# Shaping a minibinder against a PX domain-containing protein

The target is a PX domain-containing protein from Rotaria.

Target sequence: MASITKDNELRSFDVPEIARHPSGHTIYKIVLQITPKEFTENSYQLVYWKRYSDIRKLYDILHRYHQAILRPEKFPNFPNKSSYMERFNPTIVEERRLATKEFLNFALKYLYLYTHDAYINFFKNV

Starting binder: MSAEFVERVLREELAFFQEAARGLDAIADDEGSEEYAEIQRELIADLEDYRRESPLTPEAERLVEEDLAVKREMLARLEARIRRARQ

Predicted starting complex, target first:
């Protein structure tokens, strides 16, 4: 990861798993790997389970903010809300998983993104 | 998407929610009825949009109608539980 959220740590996201919640919605396992720079053996992970709609909301907020402050970096693409039926397509599900991973790692590269209130609140456990 | 894929998915979804409805009392108590109700409202809205926006075979229309009926019944049960909990 090229971006560091804290000077003394390396952080990266993976989205290794998709599951189905008993209520019927799809949830994505988001894993934040944290590796202290001086003591890499003290690495640990934080795990979050999030619905696609919640991830999409975060994406929209940060993308809009990025544009509003006229940043020159190319913001990653994110799949549009597909039709109801397309969300059961394995290709679409995989696209969403990879886009989530790319977006979250992009946000880690930039202070204005990973200190944004929406980003911080998204990762507060409720 | 092919008609066969759509009908297969709708049959699987209907079966899933028919089973969820049978187990609703156990699930809702464990996960909070308000969050579960919100999710059912979202799923109903998405499925209604799909029916309105998509050309469906007669079988797919039937499956969508049945799925909506199950989801609406689940939602009604969840809303009744929420009202009782607030008394």
């Amino acid at each position: 990861m090229a971006s560091i959220t804290k000077d003394n740590e390396l952080r990266s996201f993976d989205v290794p798993e998709i599951a189905r919640h008993p209520s019927g919605h799809t949830i994505y396992k988001i894993v934040l790997q944290i590796t202290p720079k001086e003591f890499t053996e003290n690495s640990y992970q934080l795990v979050y389970w999030k619905r696609y709609s919640d991830i999409r909301k975060l994406y929209d907020i940060l993308h809009r903010y990025h544009q509003a402050i006229l940043r020159p970096e190319k913001f990653p693409n994110f799949p549009n809300k597909s039709s109801y039926m397309e969300r059961f397509n394995p290709t679409i599900v995989e696209e969403r998983r990879l886009a989530t991973k790319e977006f979250l790692n992009f946000a880690l590269k930039y202070l204005y993104l990973y200190t944004h209130d929406a980003y911080i609140n998204f990762f507060k456990n409720v | 998407m092919s008609a066969e894929f759509v009908e297969r998915v709708l049959r699987e979804e209907l079966a899933f929610f028919q089973e969820a409805a049978r187990g609703l009392d156990a699930i809702a108590d464990d996960e909070g009825s308000e969050e579960y109700a919100e999710i059912q409202r979202e799923l109903i809205a998405d499925l209604e949009d799909y029916r309105r926006e998509s050309p469906l075979t007669p079988e797919a229309e039937r499956l969508v109608e049945e799925d909506l009926a199950v989801k609406r019944e689940m939602l009604a049960r969840l809303e009744a539980r929420i009202r009782r909990a607030r008394q």

All structures and binding effects here are computed, and would need experiments to confirm them.

## Step 1: V6E

Problem: What happens when a valine in the binder's first helix becomes an acid?

Solution: V6E ranks better and becomes the running best. Both side chains rest against the target's M85, so the contacts leave the gain unexplained.

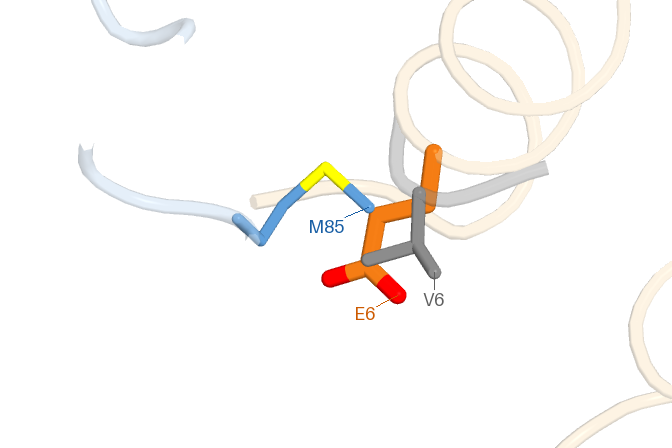
V6E beside target M85, with the old side chain gray, the new one orange and target residues blue. Here and below, any dashes link polar atoms that lie close in one sampled model; the text follows the consensus of the predictions, so the two can differ.

## Step 2: I39S+D67I

Problem: How does the binder fare with serine in helix 2 and isoleucine in helix 3?

Solution: I39S+D67I is predicted to bind better, and both mutations carry forward. I39 packed against the target's H25, whereas S39 makes a backbone hydrogen bond with H25 and hydrogen-bonds to R51. Position 67 goes from grazing target Y84 to no lasting contact. Serine plausibly suits its polar surroundings, but neither mutation is tested alone.

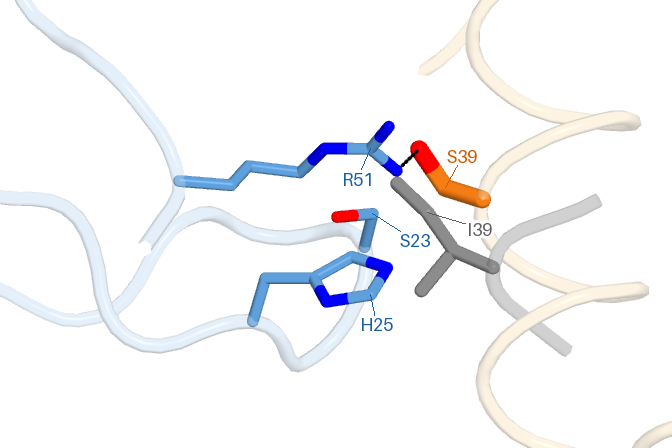
I39S with target S23, H25 and R51.

## Step 3: Y36L

Problem: What does leucine do in place of a helix 2 tyrosine?

Solution: Y36L ranks worse and is dropped. Y36 lay against the target's P22 and S23 and hydrogen-bonded to the P22 backbone. Leucine keeps only the S23 contact, probably because it lacks tyrosine's reach and hydroxyl.

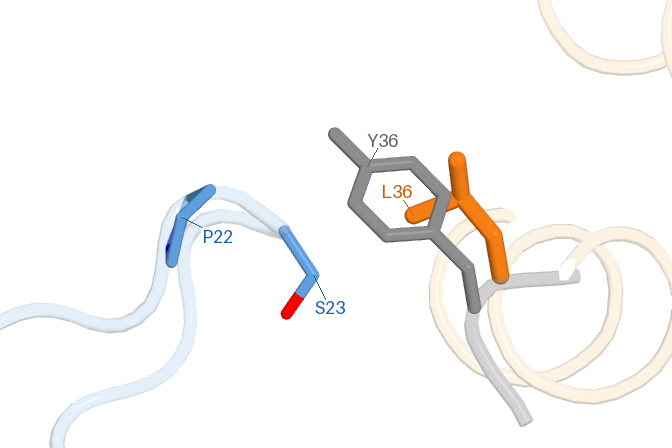
Y36L with target P22 and S23.

## Step 4: E38D+Q40L

Problem: What comes of a shorter acid and a nonpolar side chain in helix 2?

Solution: E38D+Q40L is less likely to bind, by the model, and is set aside. D38 gains a salt bridge to the target's R51, where E38 had no stable contact. Leucine, however, cannot make Q40's hydrogen bond to the target's S23 backbone, and that loss may outweigh the gain.

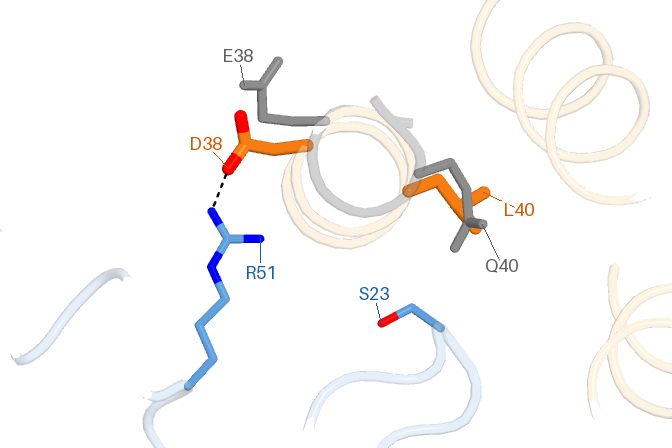
Q40L and E38D with target S23 and R51.

## Step 5: F17M+E42D+L43V

Problem: What if a helix 1 ring becomes methionine while two helix 2 residues shorten?

Solution: F17M+E42D+L43V ranks far worse, and the model cannot place the binder reliably. In the running best, F17 covers the target's G24, E42 pairs with R51, and L43 touches G24 and H25. With all three changed, no single cause stands out.

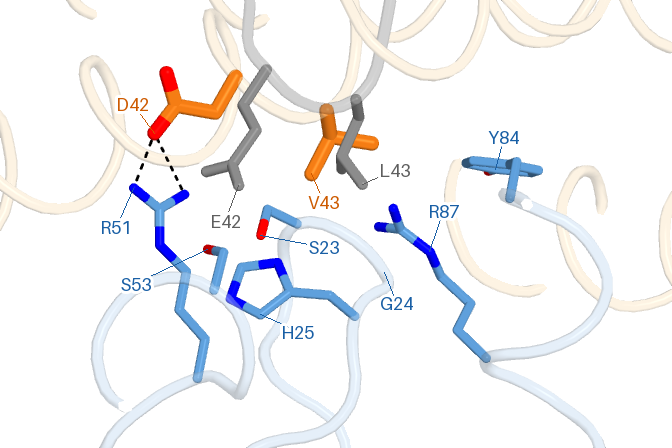
L43V and E42D with target S23, G24, H25, R51, S53, Y84 and R87.

## Step 6: L47F

Problem: How does a ring compare with leucine at this helix 2 position?

Solution: L47F is predicted to bind worse, so leucine stays. Either residue packs against the target's Y84, and the small contact shifts elsewhere offer no clear explanation.

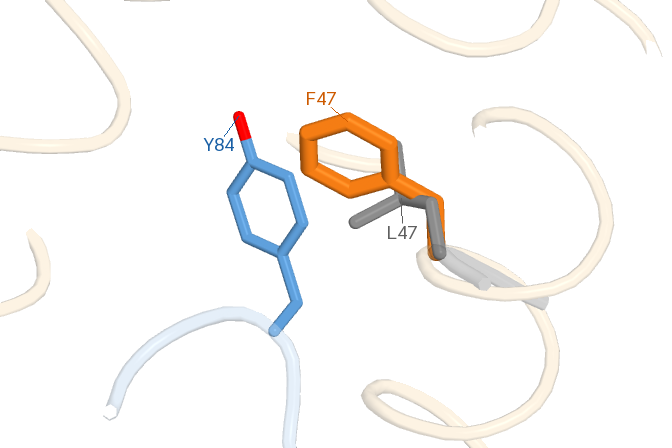
L47F with target Y84.

## Step 7: F17M+E42H

Problem: What follows when methionine at binder position 17 is paired with histidine at 42?

Solution: F17M+E42H is far less likely to bind, by the model, and yields no trustworthy pose. The pair removes the ring over the target's G24 and the acid facing R51. Histidine, usually neutral, is an unlikely substitute in that salt bridge.

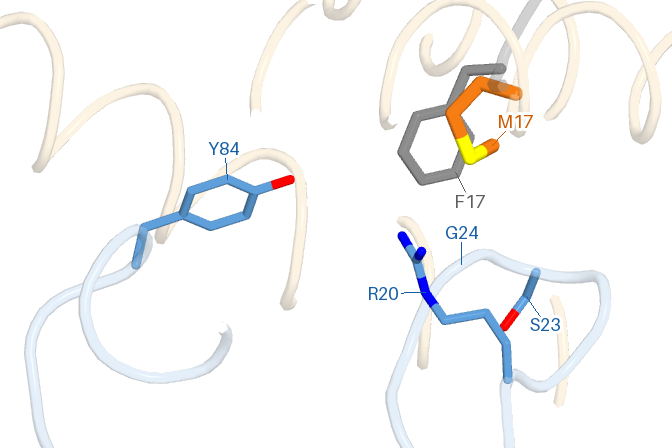
F17M with target R20, S23, G24 and Y84.

## Step 8: V9I+E13R+E42K

Problem: How does the binder respond when V9 grows and two acids become bases?

Solution: V9I+E13R+E42K ranks far worse, with no dependable placement. V9 sat against the target's M85 and F88, while E13 and E42 formed salt bridges with R20 and R51, respectively. Positive charges facing those arginines would probably be repelled.

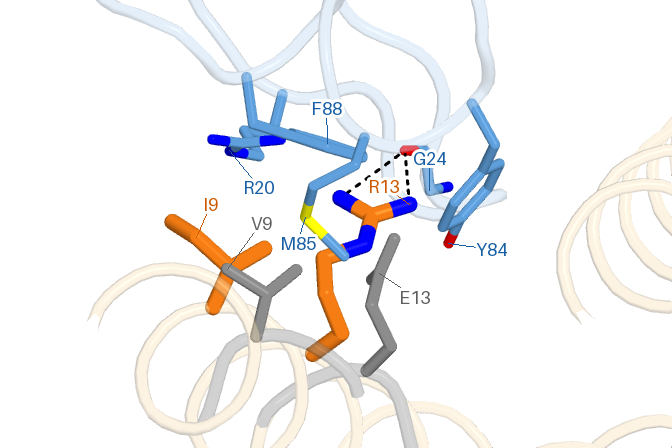
E13R and V9I with target R20, G24, Y84, M85 and F88.

## Step 9: E6W

Problem: What does a bulky ring do early in helix 1?

Solution: E6W ranks about the same, so E6 stays. Tryptophan keeps the contact with the target's M85 and reaches N89, but the binder's M1 loses hold of M85 and E86. These changes may cancel.

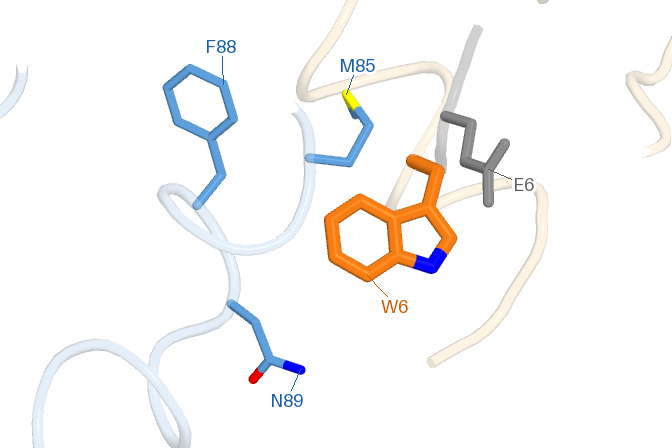
E6W with target M85, F88 and N89.

## Step 10: D46E

Problem: Does the length of this helix 2 acid matter?

Solution: D46E leaves predicted binding about level and is not kept. Like D46, glutamate touches the target's Y84 and pairs with R87, though it loses the salt bridge to K81. Either acid seems to serve.

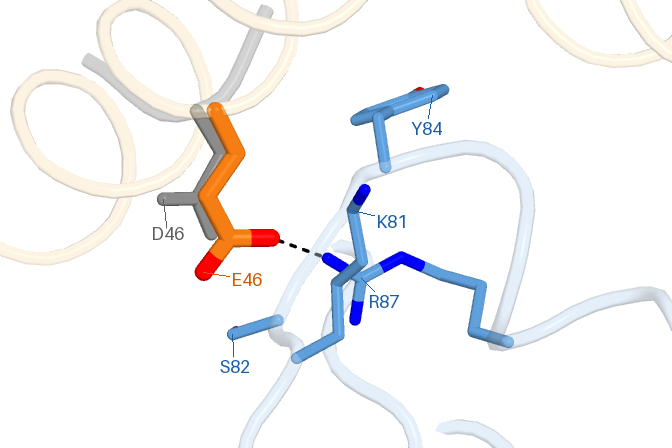
D46E with target K81, S82, Y84 and R87.

## Step 11: F17M

Problem: What does methionine at binder position 17 do alone?

Solution: F17M is predicted to bind worse and is discarded. Phenylalanine packed against the target's G24, while methionine only brushes S23 and G24. Glycine leaves its backbone exposed, which probably suits a flat ring. The drop is smaller than in steps 5 and 7, suggesting that the accompanying mutations there added to the loss.

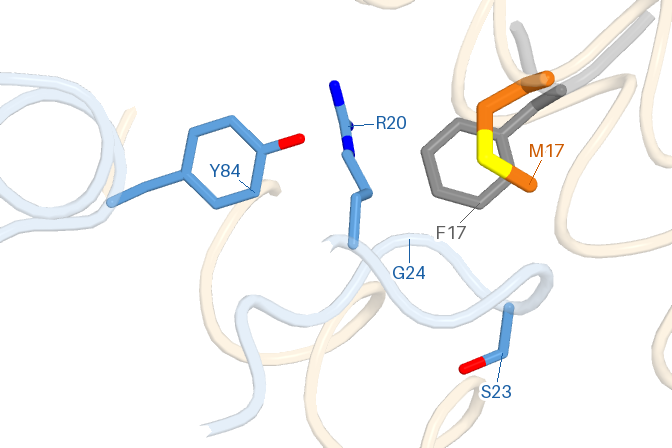
F17M with target R20, S23, G24 and Y84.

## Step 12: E13T

Problem: What happens with a small, neutral residue at position 13 of helix 1?

Solution: E13T ranks far worse, leaving the binder's placement uncertain. E13 formed a salt bridge with the target's R20, hydrogen-bonded to Y84 and packed against F88. Threonine likely lacks both the charge and the reach for that job.

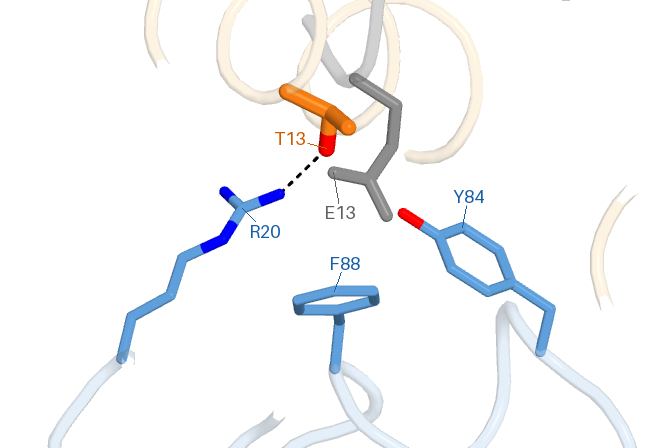
E13T with target R20, Y84 and F88.

## Step 13: V9I+L43M+L47F

Problem: What do three hydrophobic swaps across helices 1 and 2 do together?

Solution: V9I+L43M+L47F is more likely to bind, by the model, and becomes the running best. I9 still meets the target's M85 and F88, and F47 still meets Y84. M43 keeps leucine's contacts with G24 and H25 and adds Y84, although the binder's Q40 loses its hydrogen bond. L47F alone ranked worse, so the gain presumably comes from its companions or from the combination.

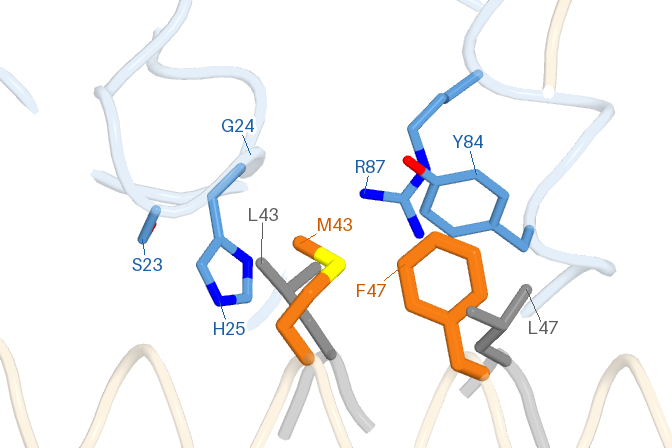
L43M and L47F with target S23, G24, H25, Y84 and R87.

## Step 14: F16Y

Problem: What is the effect of adding a hydroxyl to a helix 1 ring?

Solution: F16Y ranks about level, and F16 remains. Tyrosine preserves the packing against the target's R20 and P22 and adds a hydrogen bond to the H21 backbone. That bond may only repay the cost of stripping water from the hydroxyl.

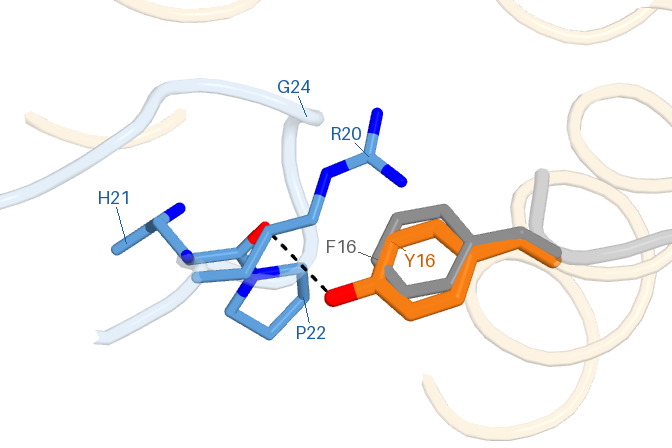
F16Y with target R20, H21, P22 and G24.

## Step 15: F16V+M43A

Problem: What if a hydrophobic side chain shrinks in each of helices 1 and 2?

Solution: F16V+M43A is predicted to bind far worse, and no convincing pose emerges. F16 covered the target's R20 and P22, and M43 spanned G24, H25 and Y84. Smaller residues probably leave gaps, though their separate effects are unknown.

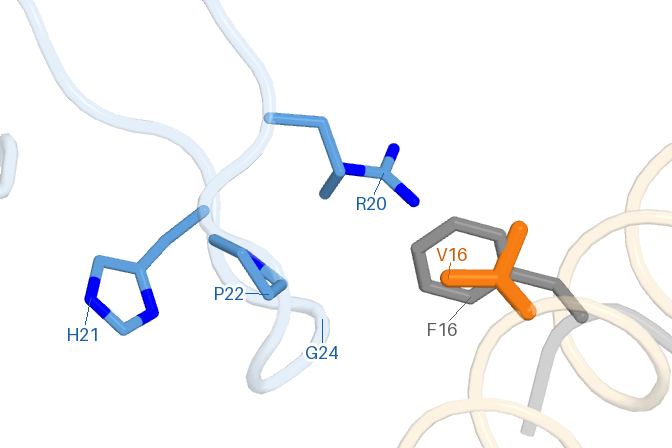
F16V with target R20, H21, P22 and G24.

## Step 16: E6A+M43F+D46E

Problem: How do a trimmed binder position 6, a ring at 43 and a longer acid at 46 combine?

Solution: E6A+M43F+D46E ranks much like the running best and is not adopted. A6 only skims the target's M85, F43 holds G24 and Y84 but loses H25, and E46 keeps the R87 salt bridge. Each may be tolerated, or their effects may offset one another.

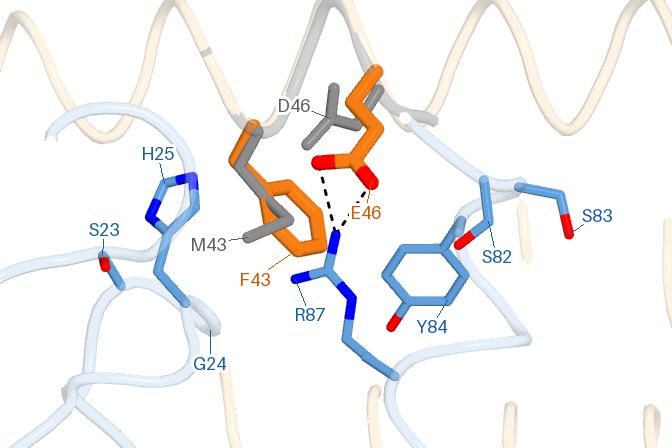
M43F and D46E with target S23, G24, H25, S82, S83, Y84 and R87.

## Step 17: E38D

Problem: What does the shorter acid at position 38 of helix 2 do by itself?

Solution: E38D is predicted to bind better and is kept. E38 hardly reached the target's R51, whereas D38 forms a salt bridge with it. The binder's E42 also moves away from the like-charged target D54, while losing a salt bridge to K57. This points to Q40L as the liability in step 4, though the surrounding sequence has since changed.

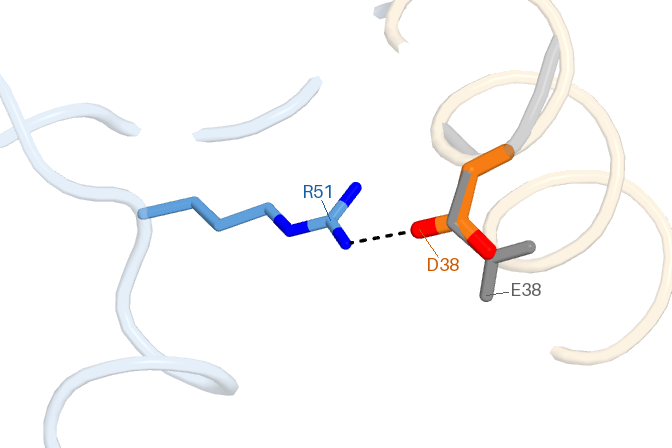
E38D with target R51.

## What this target wants

The best design overall carries V6E+V9I+E38D+I39S+L43M+L47F+D67I. It ranks far better than the start, and its interface is predicted with confidence.

Final binder: MSAEFEERILREELAFFQEAARGLDAIADDEGSEEYADSQREMIADFEDYRRESPLTPEAERLVEEILAVKREMLARLEARIRRARQ

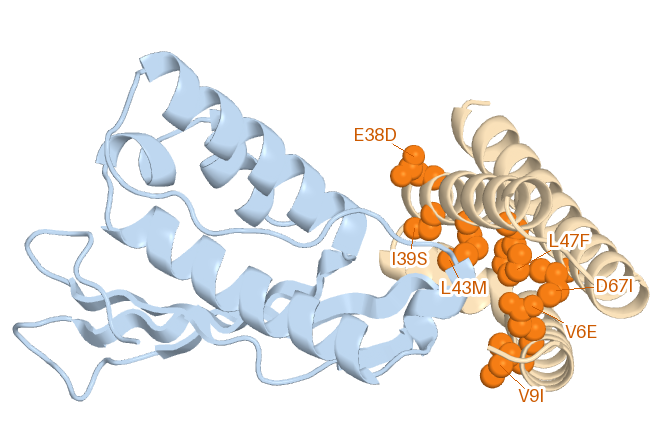
The final complex, with the target pale blue, the binder pale orange and the mutated side chains as orange spheres.

The predictions favor acids facing the target's arginines: binder E13 at R20, D38 and E42 at R51, and either acid at position 46 for R87. A small polar S39 fits beside R51 too.

They also favor rings at binder positions 16, 17 and 36, covering the target's stretch from R20 to G24. A sizeable hydrophobic residue at 43 bridges G24 and Y84, while I9, L10, F47 and Y50 cover the patch formed by target Y84, M85 and F88. Binder position 6 accepts varied side chains.

By the model, the changes to avoid are replacing E13, trading F17 or Y36 for the non-aromatic residues tried, and shrinking positions 16 and 43 together. Replacing E42 and introducing Q40L also look risky, though both are tested only alongside other mutations.